The target is a yippee-like protein from flowering plants (Mesangiospermae).

Target sequence: MEEVNGLRLYCCSNCRNHVALHDDVISKAFQGKSGRAFLFGHALNVSVGSKEDRELMTGLHTVADVYCSDCKQVLGWKYERAYEESQKYKEGKFVLEKAKIVRENCY

The starting design is a 77-residue minibinder: MKKLTFEEAKKLLEEIAEKKGIFLIEPFIVRMGGEYEFFVAPNDEEMDKLVDDPDYEVEILALSPNFILAVARRKEN

Folding the sequences together gives this model.
């Protein structure tokens, strides 16, 4: 395992901007629009788009697309609100799609 | 990864809610009966086959230190 300045990072797949810490992964068992996605407690160097309501299998949620702040690639979404009590653990968290991020040592 | 019956999944979700001091309202999971499948795994890696299956839409119902509870539905073509 390689560490850079004591941090393990995920980068935007398009421009290699640093967008998340490995240690902020909550779960790797999520799905996004393009397949596997990771739930993160925090994201870095991202912009959060307009809120929209989305009816998921787990109930109504308010979400917003998440963009790389440098290249504007859509990385995933942020859960702004969950209306089902059992789903409130997602609030404030980021889903970043595996296809949109790479590890720091991407070469 | 183990497939659960609806009643098994409901019980597990209720146990998580009780430990967190939350009183779950059953209407949400009752609506999931019949057409949804439920799975439990001890960690993310054991959930890979389900999450990577292109025929299934998968969502995580609950995260716990000891297990992950998922709900899945076959995607329509």
């Amino acid at each position: 395992m390689e560490e850079v300045n004591g941090l393990r990072l995920y980068c935007c797949s398009n421009c290699r901007n640093h967008v998340a810490l490995h240690d902020d992964v909550i779960s790797k068992a999520f799905q996004g629009k393009s397949g596997r996605a990771f739930l993160f407690g925090h994201a870095l160097n991202v912009s959060v788009g307009s809120k929209e309501d989305r009816e998921l299998m787990t109930g109504l949620h308010t979400v917003a697309d998440v963009y790389c702040s440098d290249c504007k690639q859509v990385l995933g979404w942020k859960y702004e609100r969950a209306y089902e009590e059992s789903q409130k653990y997602k609030e404030g968290k980021f889903v970043l799609e595996k296809a949109k991020i790479v590890r720091e040592n991407c070469y | 990864m183990k497939k659960l019956t609806f009643e098994e999944a409901k019980k597990l979700l209720e146990e998580i809610a009780e430990k967190k001091g939350i009183f779950l309202i059953e209407p949400f999971i009752v609506r999931m009966g019949g057409e949804y499948e439920f799975f439990v795994a001890p960690n993310d890696e054991e959930m890979d086959k389900l999450v990577d299956d292109p025929d299934y839409e998968v969502e995580i119902l609950a995260l716990s230190p000891n297990f992950i509870l998922a709900v899945a539905r076959r995607k329509e073509n």

The site on the target has three parts: a loop and strand running from Ser27 to Gln31, with Arg36 nearby; a loop formed by Leu56, Met57 and Thr58; and a mostly helical stretch from Glu84 to Lys90. Every structure and binding effect described here is a computational prediction, not a measurement. Each step makes a few swaps in the template, meaning the best binder so far, and compares the result with it.

## Step 1: Glu57Tyr/Glu59Val/Val71Thr

On this prediction, Glu57Tyr/Glu59Val/Val71Thr would make binding far weaker. All three original side chains lie against target Met57, and binder Glu59 also hydrogen-bonds to target Thr58 and the backbone of that loop. A valine side chain cannot make those bonds, a plausible cost, though the variant has no reliable pose to confirm it. The starting design remains the template.

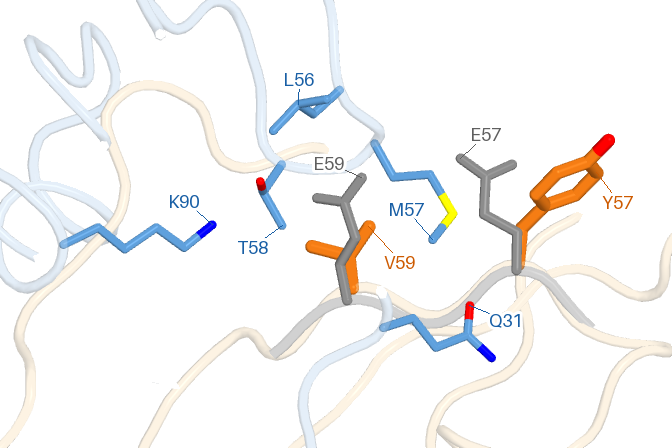
Glu59Val and Glu57Tyr laid onto the template's pose near target Met57 and Thr58, with old side chains gray, new ones orange and target residues blue. Only one of the repeated predictions is pictured each time, with dashes for its possible hydrogen bonds; only those that persist from model to model count as bonds in the text.

## Step 2: Val71Ala/Arg73Glu

Predicted binding, given Val71Ala/Arg73Glu, drops sharply. Both positions sit on the binder's third strand and touch target Met57. The variant cannot be placed with confidence, but alanine offers less nonpolar surface and glutamate reverses a charge, so either might disturb the methionine's surroundings. Neither swap is kept.

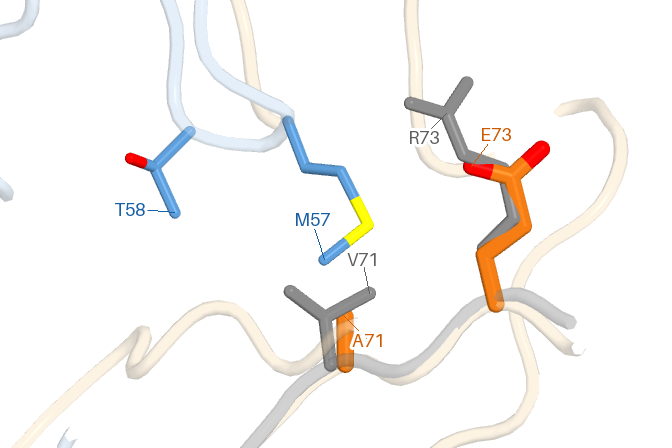
Val71Ala and Arg73Glu laid onto the template's pose beside target Met57 and Thr58.

## Step 3: Asp44Tyr/Val51Thr/Glu57Asn

Carrying Asp44Tyr/Val51Thr/Glu57Asn, the binder is predicted to bind much worse than the template. In its third helix, Asp44 hydrogen-bonds to target Ser27 and the Lys28 backbone, while Val51 rests against target Ala29 and Arg36. Binder Glu57 touches target Met57. The new contacts are uncertain, but tyrosine may be too bulky for the first spot and threonine too polar for the second.

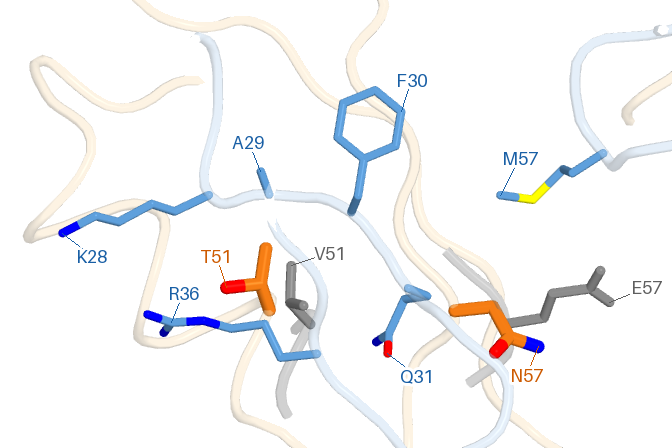
Val51Thr and Glu57Asn with target Ala29, Gln31, Arg36 and Met57.

## Step 4: Arg31Tyr/Val58Ala/Glu59Met

As modelled, Arg31Tyr/Val58Ala/Glu59Met would weaken binding greatly. Binder Arg31 forms a salt bridge with target Glu84, Val58 meets target Gln31, and Glu59 hydrogen-bonds to the target's Met57 loop. No dependable pose emerges. The swaps remove a positive charge, some packing surface and a carboxylate, and any of these losses could matter.

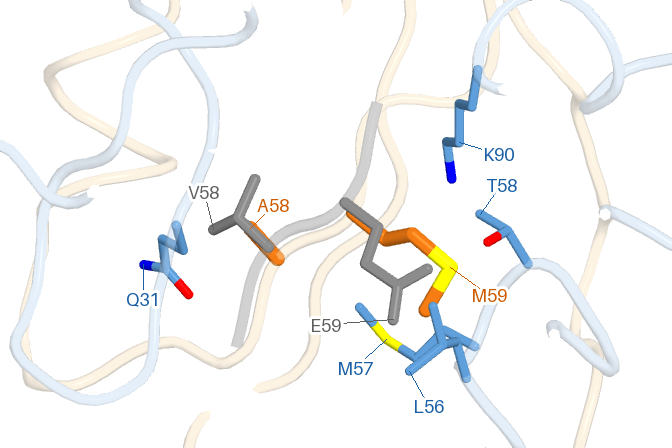
Glu59Met and Val58Ala overlaid on the template's pose near target Gln31, Met57 and Thr58.

## Step 5: Leu24Phe/Asp48Glu/Arg73Lys

Given Leu24Phe/Asp48Glu/Arg73Lys, computed binding rises sharply. Binder Glu48 keeps the salt bridge that aspartate makes with target Arg36 and, being one carbon longer, also reaches target Ala29. Nearby, binder Val51 gains packing against target Gln31.

Binder Lys73 touches target Met57 as arginine does, and Phe24 has no stable contact where leucine grazes target Ser86. A closer fit of the third helix is thus a reasonable explanation, although no swap is tested alone. All three carry forward into the new template.

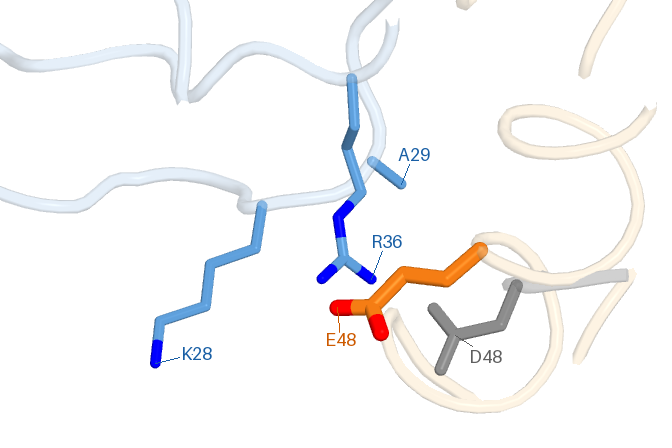
Asp48Glu with target Lys28, Ala29 and Arg36.

## Step 6: Ile22Asn/Asp44Glu/Glu48Asp

With Ile22Asn/Asp44Glu/Glu48Asp, the binder falls far below the template in predicted binding. Its loop residue Ile22 leans on target Glu85, which asparagine only brushes. Binder Glu44 keeps the aspartate's contacts, and Asp48 still pairs with target Arg36 but no longer reaches Ala29.

Elsewhere, binder Phe28 parts from target Gln87, Met47 parts from target Ala29, and Tyr56 loses its backbone hydrogen bond to target Gln31. This suggests that small swaps can loosen an interface well beyond their own positions.

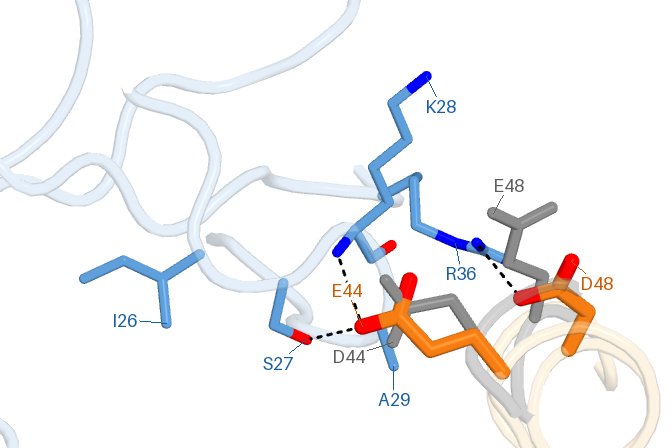
Asp44Glu and Glu48Asp with target Ser27, Lys28, Ala29 and Arg36.

## Step 7: Ile60Gly/Leu61Ile/Lys73Arg

The prediction is that Ile60Gly/Leu61Ile/Lys73Arg would make binding much weaker. On the binder's second strand, Ile60 covers target Ala29 and Phe30, and the backbones of positions 60 and 61 hydrogen-bond to target Tyr89 and Gln87. Binder Lys73 touches target Met57. The new arrangement is unresolved, but glycine removes a side chain and adds flexibility, which could unsettle the strand.

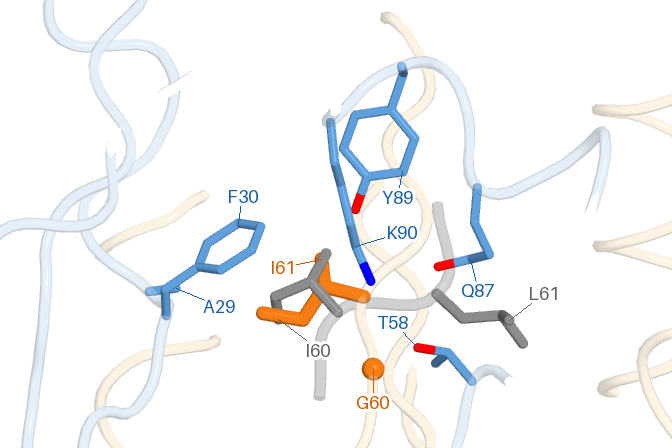
Ile60Gly and Leu61Ile laid onto the template's pose among target Ala29, Phe30, Gln87 and Tyr89.

## Step 8: Met32Phe/Asp44Glu/Glu48Asp

Modelled binding, given Met32Phe/Asp44Glu/Glu48Asp, falls steeply. Binder Met32 only grazes target Met57, whereas the two acids engage target Ser27 and Arg36, respectively. This variant yields no trustworthy pose. It shares both acid swaps with step 6, hinting that side-chain length matters even when charge is preserved, though each step includes a third change.

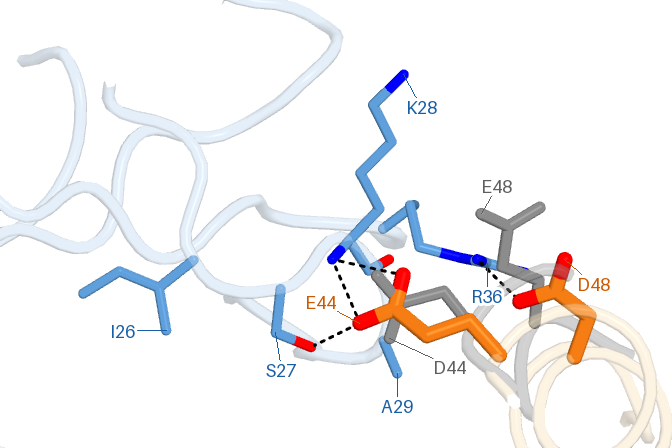
Asp44Glu and Glu48Asp beside target Ile26 through Ala29 and Arg36.

## Step 9: Glu59Val/Ala62Ile

Carrying Glu59Val/Ala62Ile, the binder is expected to bind far less well than the template. As in step 1, valine removes the carboxylate that hydrogen-bonds to target Met57 and Thr58. Binder Ala62 lies at the edge of contact with target Tyr89, where isoleucine might crowd it. Without a reliable pose, both explanations stay open.

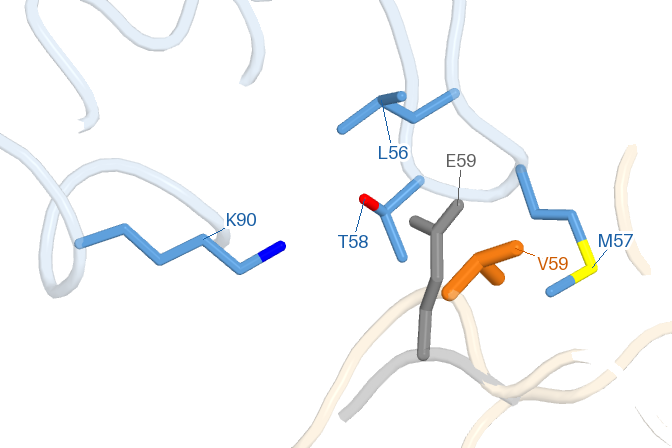
Glu59Val overlaid on the template's pose near target Leu56, Met57, Thr58 and Lys90.

## Step 10: Glu48Gln/Val71Leu

On this prediction, Glu48Gln/Val71Leu would weaken binding severely. Glutamine has about the reach of binder Glu48 but lacks the charge for a salt bridge with target Arg36. Leucine adds bulk where binder Val71 skims target Met57 and Thr58. The lost charge is a plausible cause, but the new contacts cannot be established.

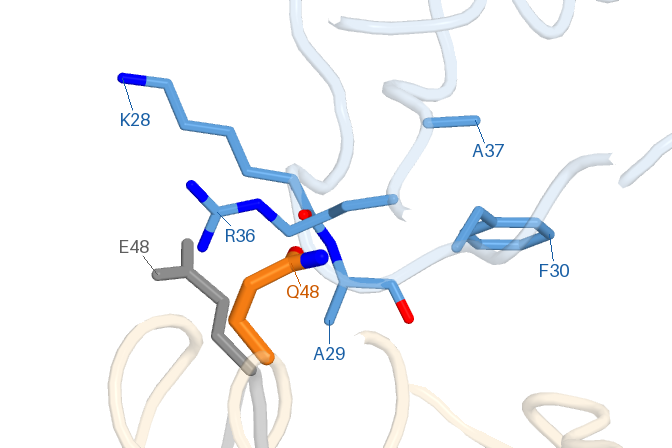
Glu48Gln laid onto the template's pose near target Ala29 and Arg36.

## Step 11: Met32Ala/Asp44Tyr/Leu63Val

Given Met32Ala/Asp44Tyr/Leu63Val, predicted binding drops a long way. Binder Asp44 and Leu63 both meet target Ser27, the leucine also reaching target Tyr89, while Met32 lightly touches target Met57. The variant's placement is uncertain. A large ring at one position and a shorter branch at the other could spoil the fit around the serine.

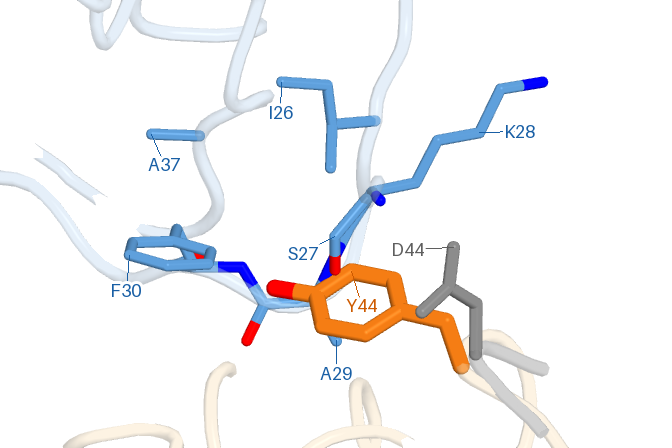
Asp44Tyr overlaid on the template's pose beside target Ser27, Lys28 and Ala29.

## Step 12: Tyr56Thr/Val71Ala

With Tyr56Thr/Val71Ala, the binder's computed binding is greatly impaired relative to the template. Its Tyr56 bonds to target Gln31 through the backbone, which threonine could also do, and its Val71 hardly meets the target. These contacts do not explain the result, and no clear pose emerges. The larger side chains may support the binder's own fold.

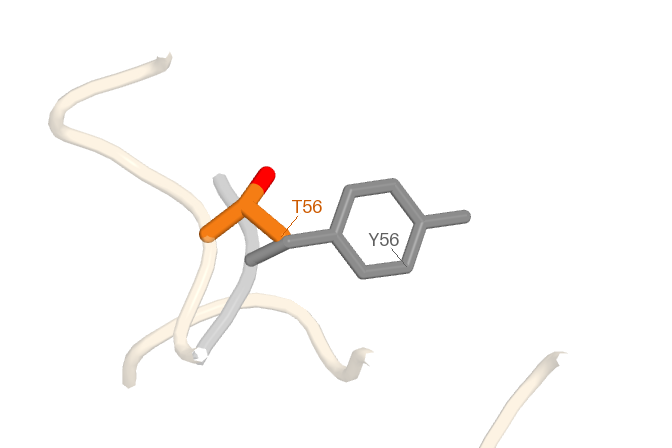
Tyr56Thr, with no target residue close enough to be drawn.

## Step 13: Phe28Ile/Tyr36Trp/Val51Ala

As modelled, Phe28Ile/Tyr36Trp/Val51Ala would make binding far weaker. Binder Phe28 spans target Thr58, Glu84 and Gln87, Tyr36 lies against target Met57, and Val51 nestles among target Ala29, Gln31 and Arg36. The new contacts are unknown, but isoleucine and alanine may leave gaps, while tryptophan needs extra room.

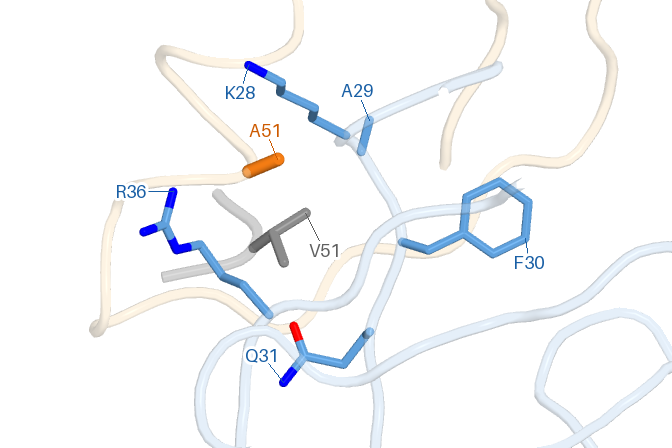
Val51Ala with target Ala29, Gln31 and Arg36.

## Step 14: Arg31His/Glu48Trp

Expected binding, given Arg31His/Glu48Trp, falls sharply. The original residues form salt bridges with target Glu84 and Arg36, respectively. Histidine is shorter than arginine and mostly neutral, and tryptophan is bulky and uncharged. Both bridges are probably lost, though there is no dependable pose to inspect.

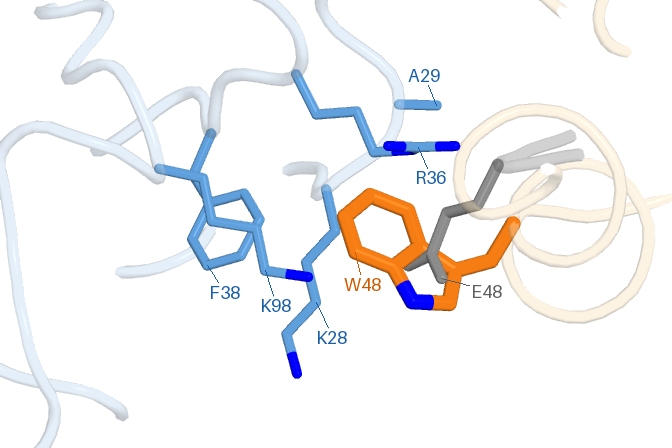
Glu48Trp with target Lys28, Ala29, Arg36 and Phe38.

## Step 15: Ala17Lys/Tyr36Trp/Leu69Phe

Carrying Ala17Lys/Tyr36Trp/Leu69Phe, the binder is predicted to bind much worse than the template. Its positions 17 and 69 make no lasting target contact before or after, and Trp36 meets target Met57 as tyrosine does. However, binder Phe28 loses touch with target Glu84 and Gln87, and Lys73 with target Met57. All three new side chains are larger, so they may distort the binder's internal packing and shift its binding face.

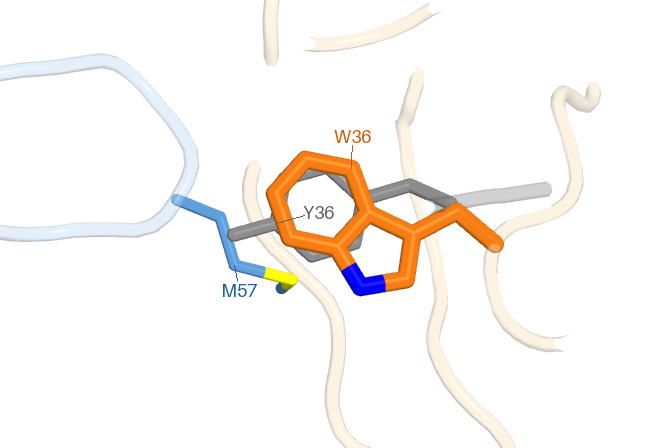
Tyr36Trp beside target Met57.

## Step 16: Ile25Ser/Lys73Arg

On this prediction, Ile25Ser/Lys73Arg would make binding stronger. In a binder loop, Ile25 has no stable target contact, whereas serine just reaches target Glu84. Binder Arg73 touches target Met57 more lightly than lysine does. Meanwhile, binder Phe24 settles against target Ser86 and Met32 against target Thr58, as Ile22 leaves target Glu85.

A small polar residue may let the loop sit better beside the target's polar helix, though the two swaps are not tested separately here. Both carry forward, and this variant becomes the template.

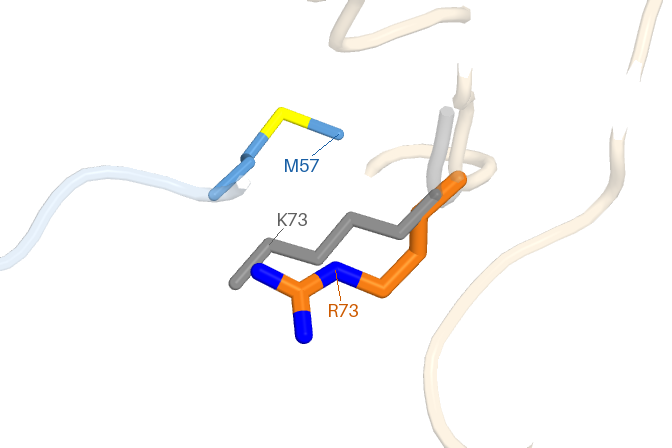
Lys73Arg beside target Met57.

## Step 17: Met32Phe/Asp52Leu/Ile60Leu

Given Met32Phe/Asp52Leu/Ile60Leu, modelled binding drops steeply. Binder Asp52 forms a salt bridge with target Arg36 that leucine cannot replace. The other swaps stay nonpolar but change shape where binder Met32 meets target Thr58 and Ile60 meets target Ala29 and Phe30. With the pose unresolved, either charge or shape could be responsible.

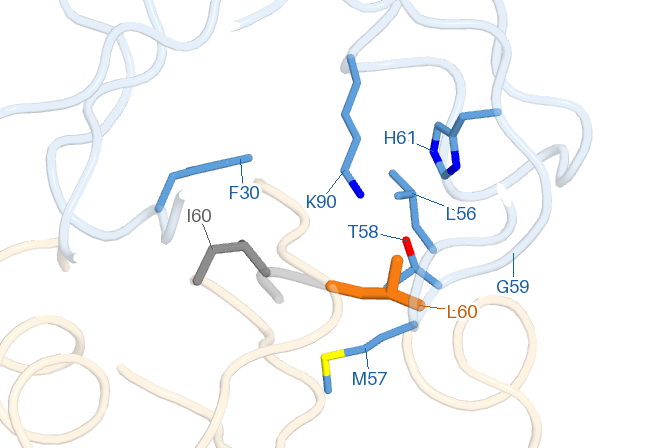
Ile60Leu laid onto the template's pose near target Phe30, Leu56, Met57 and Thr58.

## Step 18: Phe28Lys/Met32Leu/Ala72Trp

With Phe28Lys/Met32Leu/Ala72Trp, the binder is far behind the template in predicted binding. In its second helix, Phe28 and Met32 both rest on target Thr58, and the ring also meets target Glu84. The variant finds no convincing pose. Lysine gives up that flat packing surface, and tryptophan may not fit where binder Ala72 brushes target Met57.

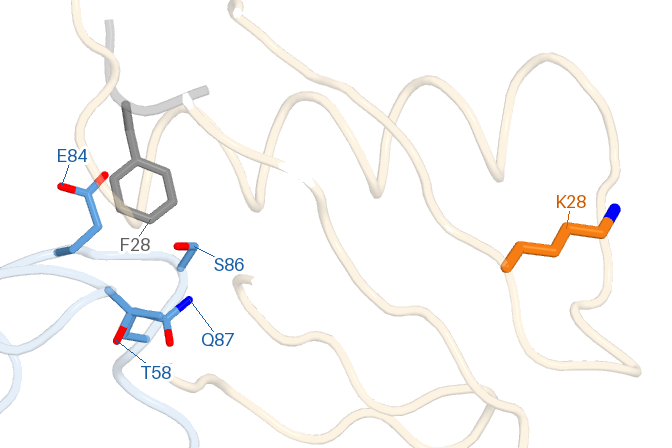
Phe28Lys overlaid on the template's pose among target Thr58, Glu84, Ser86 and Gln87.

## Step 19: Phe23Lys/Glu48Ala

The prediction is that Phe23Lys/Glu48Ala would make binding much weaker. Alanine cannot reproduce binder Glu48's salt bridge with target Arg36. Binder Phe23 bonds to target Ser86 backbone to backbone, so any harm from lysine may come through the loop's shape. The new contacts are uncertain, and the template stands.

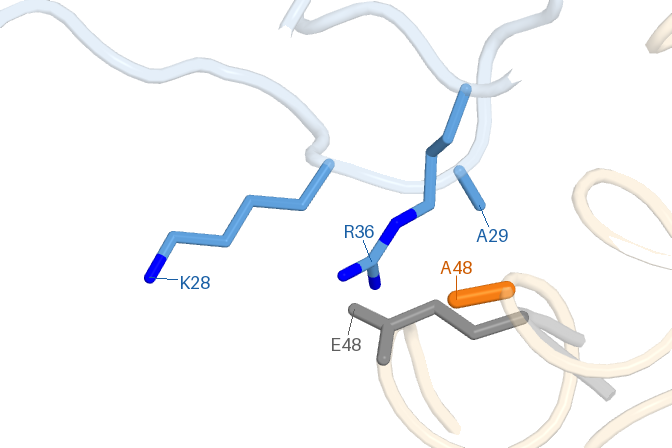
Glu48Ala with target Lys28, Ala29 and Arg36.

## The best design and what the target favors

The best design in the series is the template from step 16, predicted to bind far better than the start and modelled with a confident interface. It carries Leu24Phe/Ile25Ser/Asp48Glu, with position 73 back at its starting arginine.

Final sequence: MKKLTFEEAKKLLEEIAEKKGIFFSEPFIVRMGGEYEFFVAPNDEEMEKLVDDPDYEVEILALSPNFILAVARRKEN

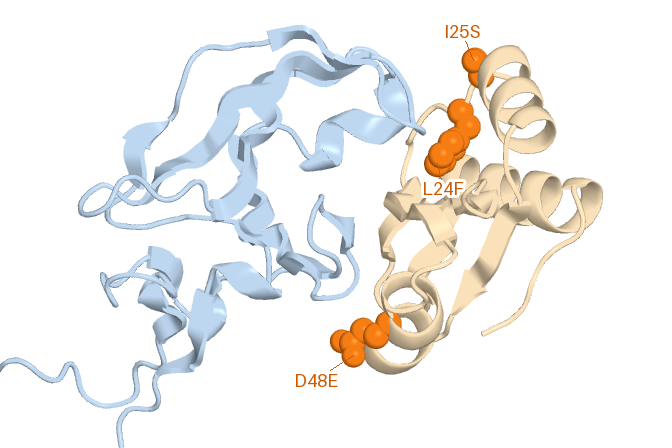
The whole final complex, with the target pale blue, the binder pale orange and the side chains that differ from the start as orange spheres.

The predictions favor a binder whose second strand makes backbone hydrogen bonds to target Gln31, Gln87 and Tyr89. Along that strand, they favor glutamate at 59 to hydrogen-bond to the target's Met57 loop, and nonpolar side chains at 60 and 63 to cover target Phe30 and Tyr89. In the third helix, the preferred set is a short aspartate at 44 for target Ser27, valine at 51 against target Ala29, and glutamate at 48 with aspartate at 52 to pair with target Arg36.

Across the rest of the site, the favored binder sets Phe28 and Met32 against target Thr58, Tyr36 against target Met57, and a positive Arg31 opposite target Glu84. Its loop bearing Phe24 and a small Ser25 lies along target Ser86.

Because every step combines swaps, these preferences are inferences. Taken together, the predictions argue against removing the salt-bridge charges, trimming well-packed nonpolar side chains, adding bulk where small residues sit, or treating aspartate and glutamate as interchangeable.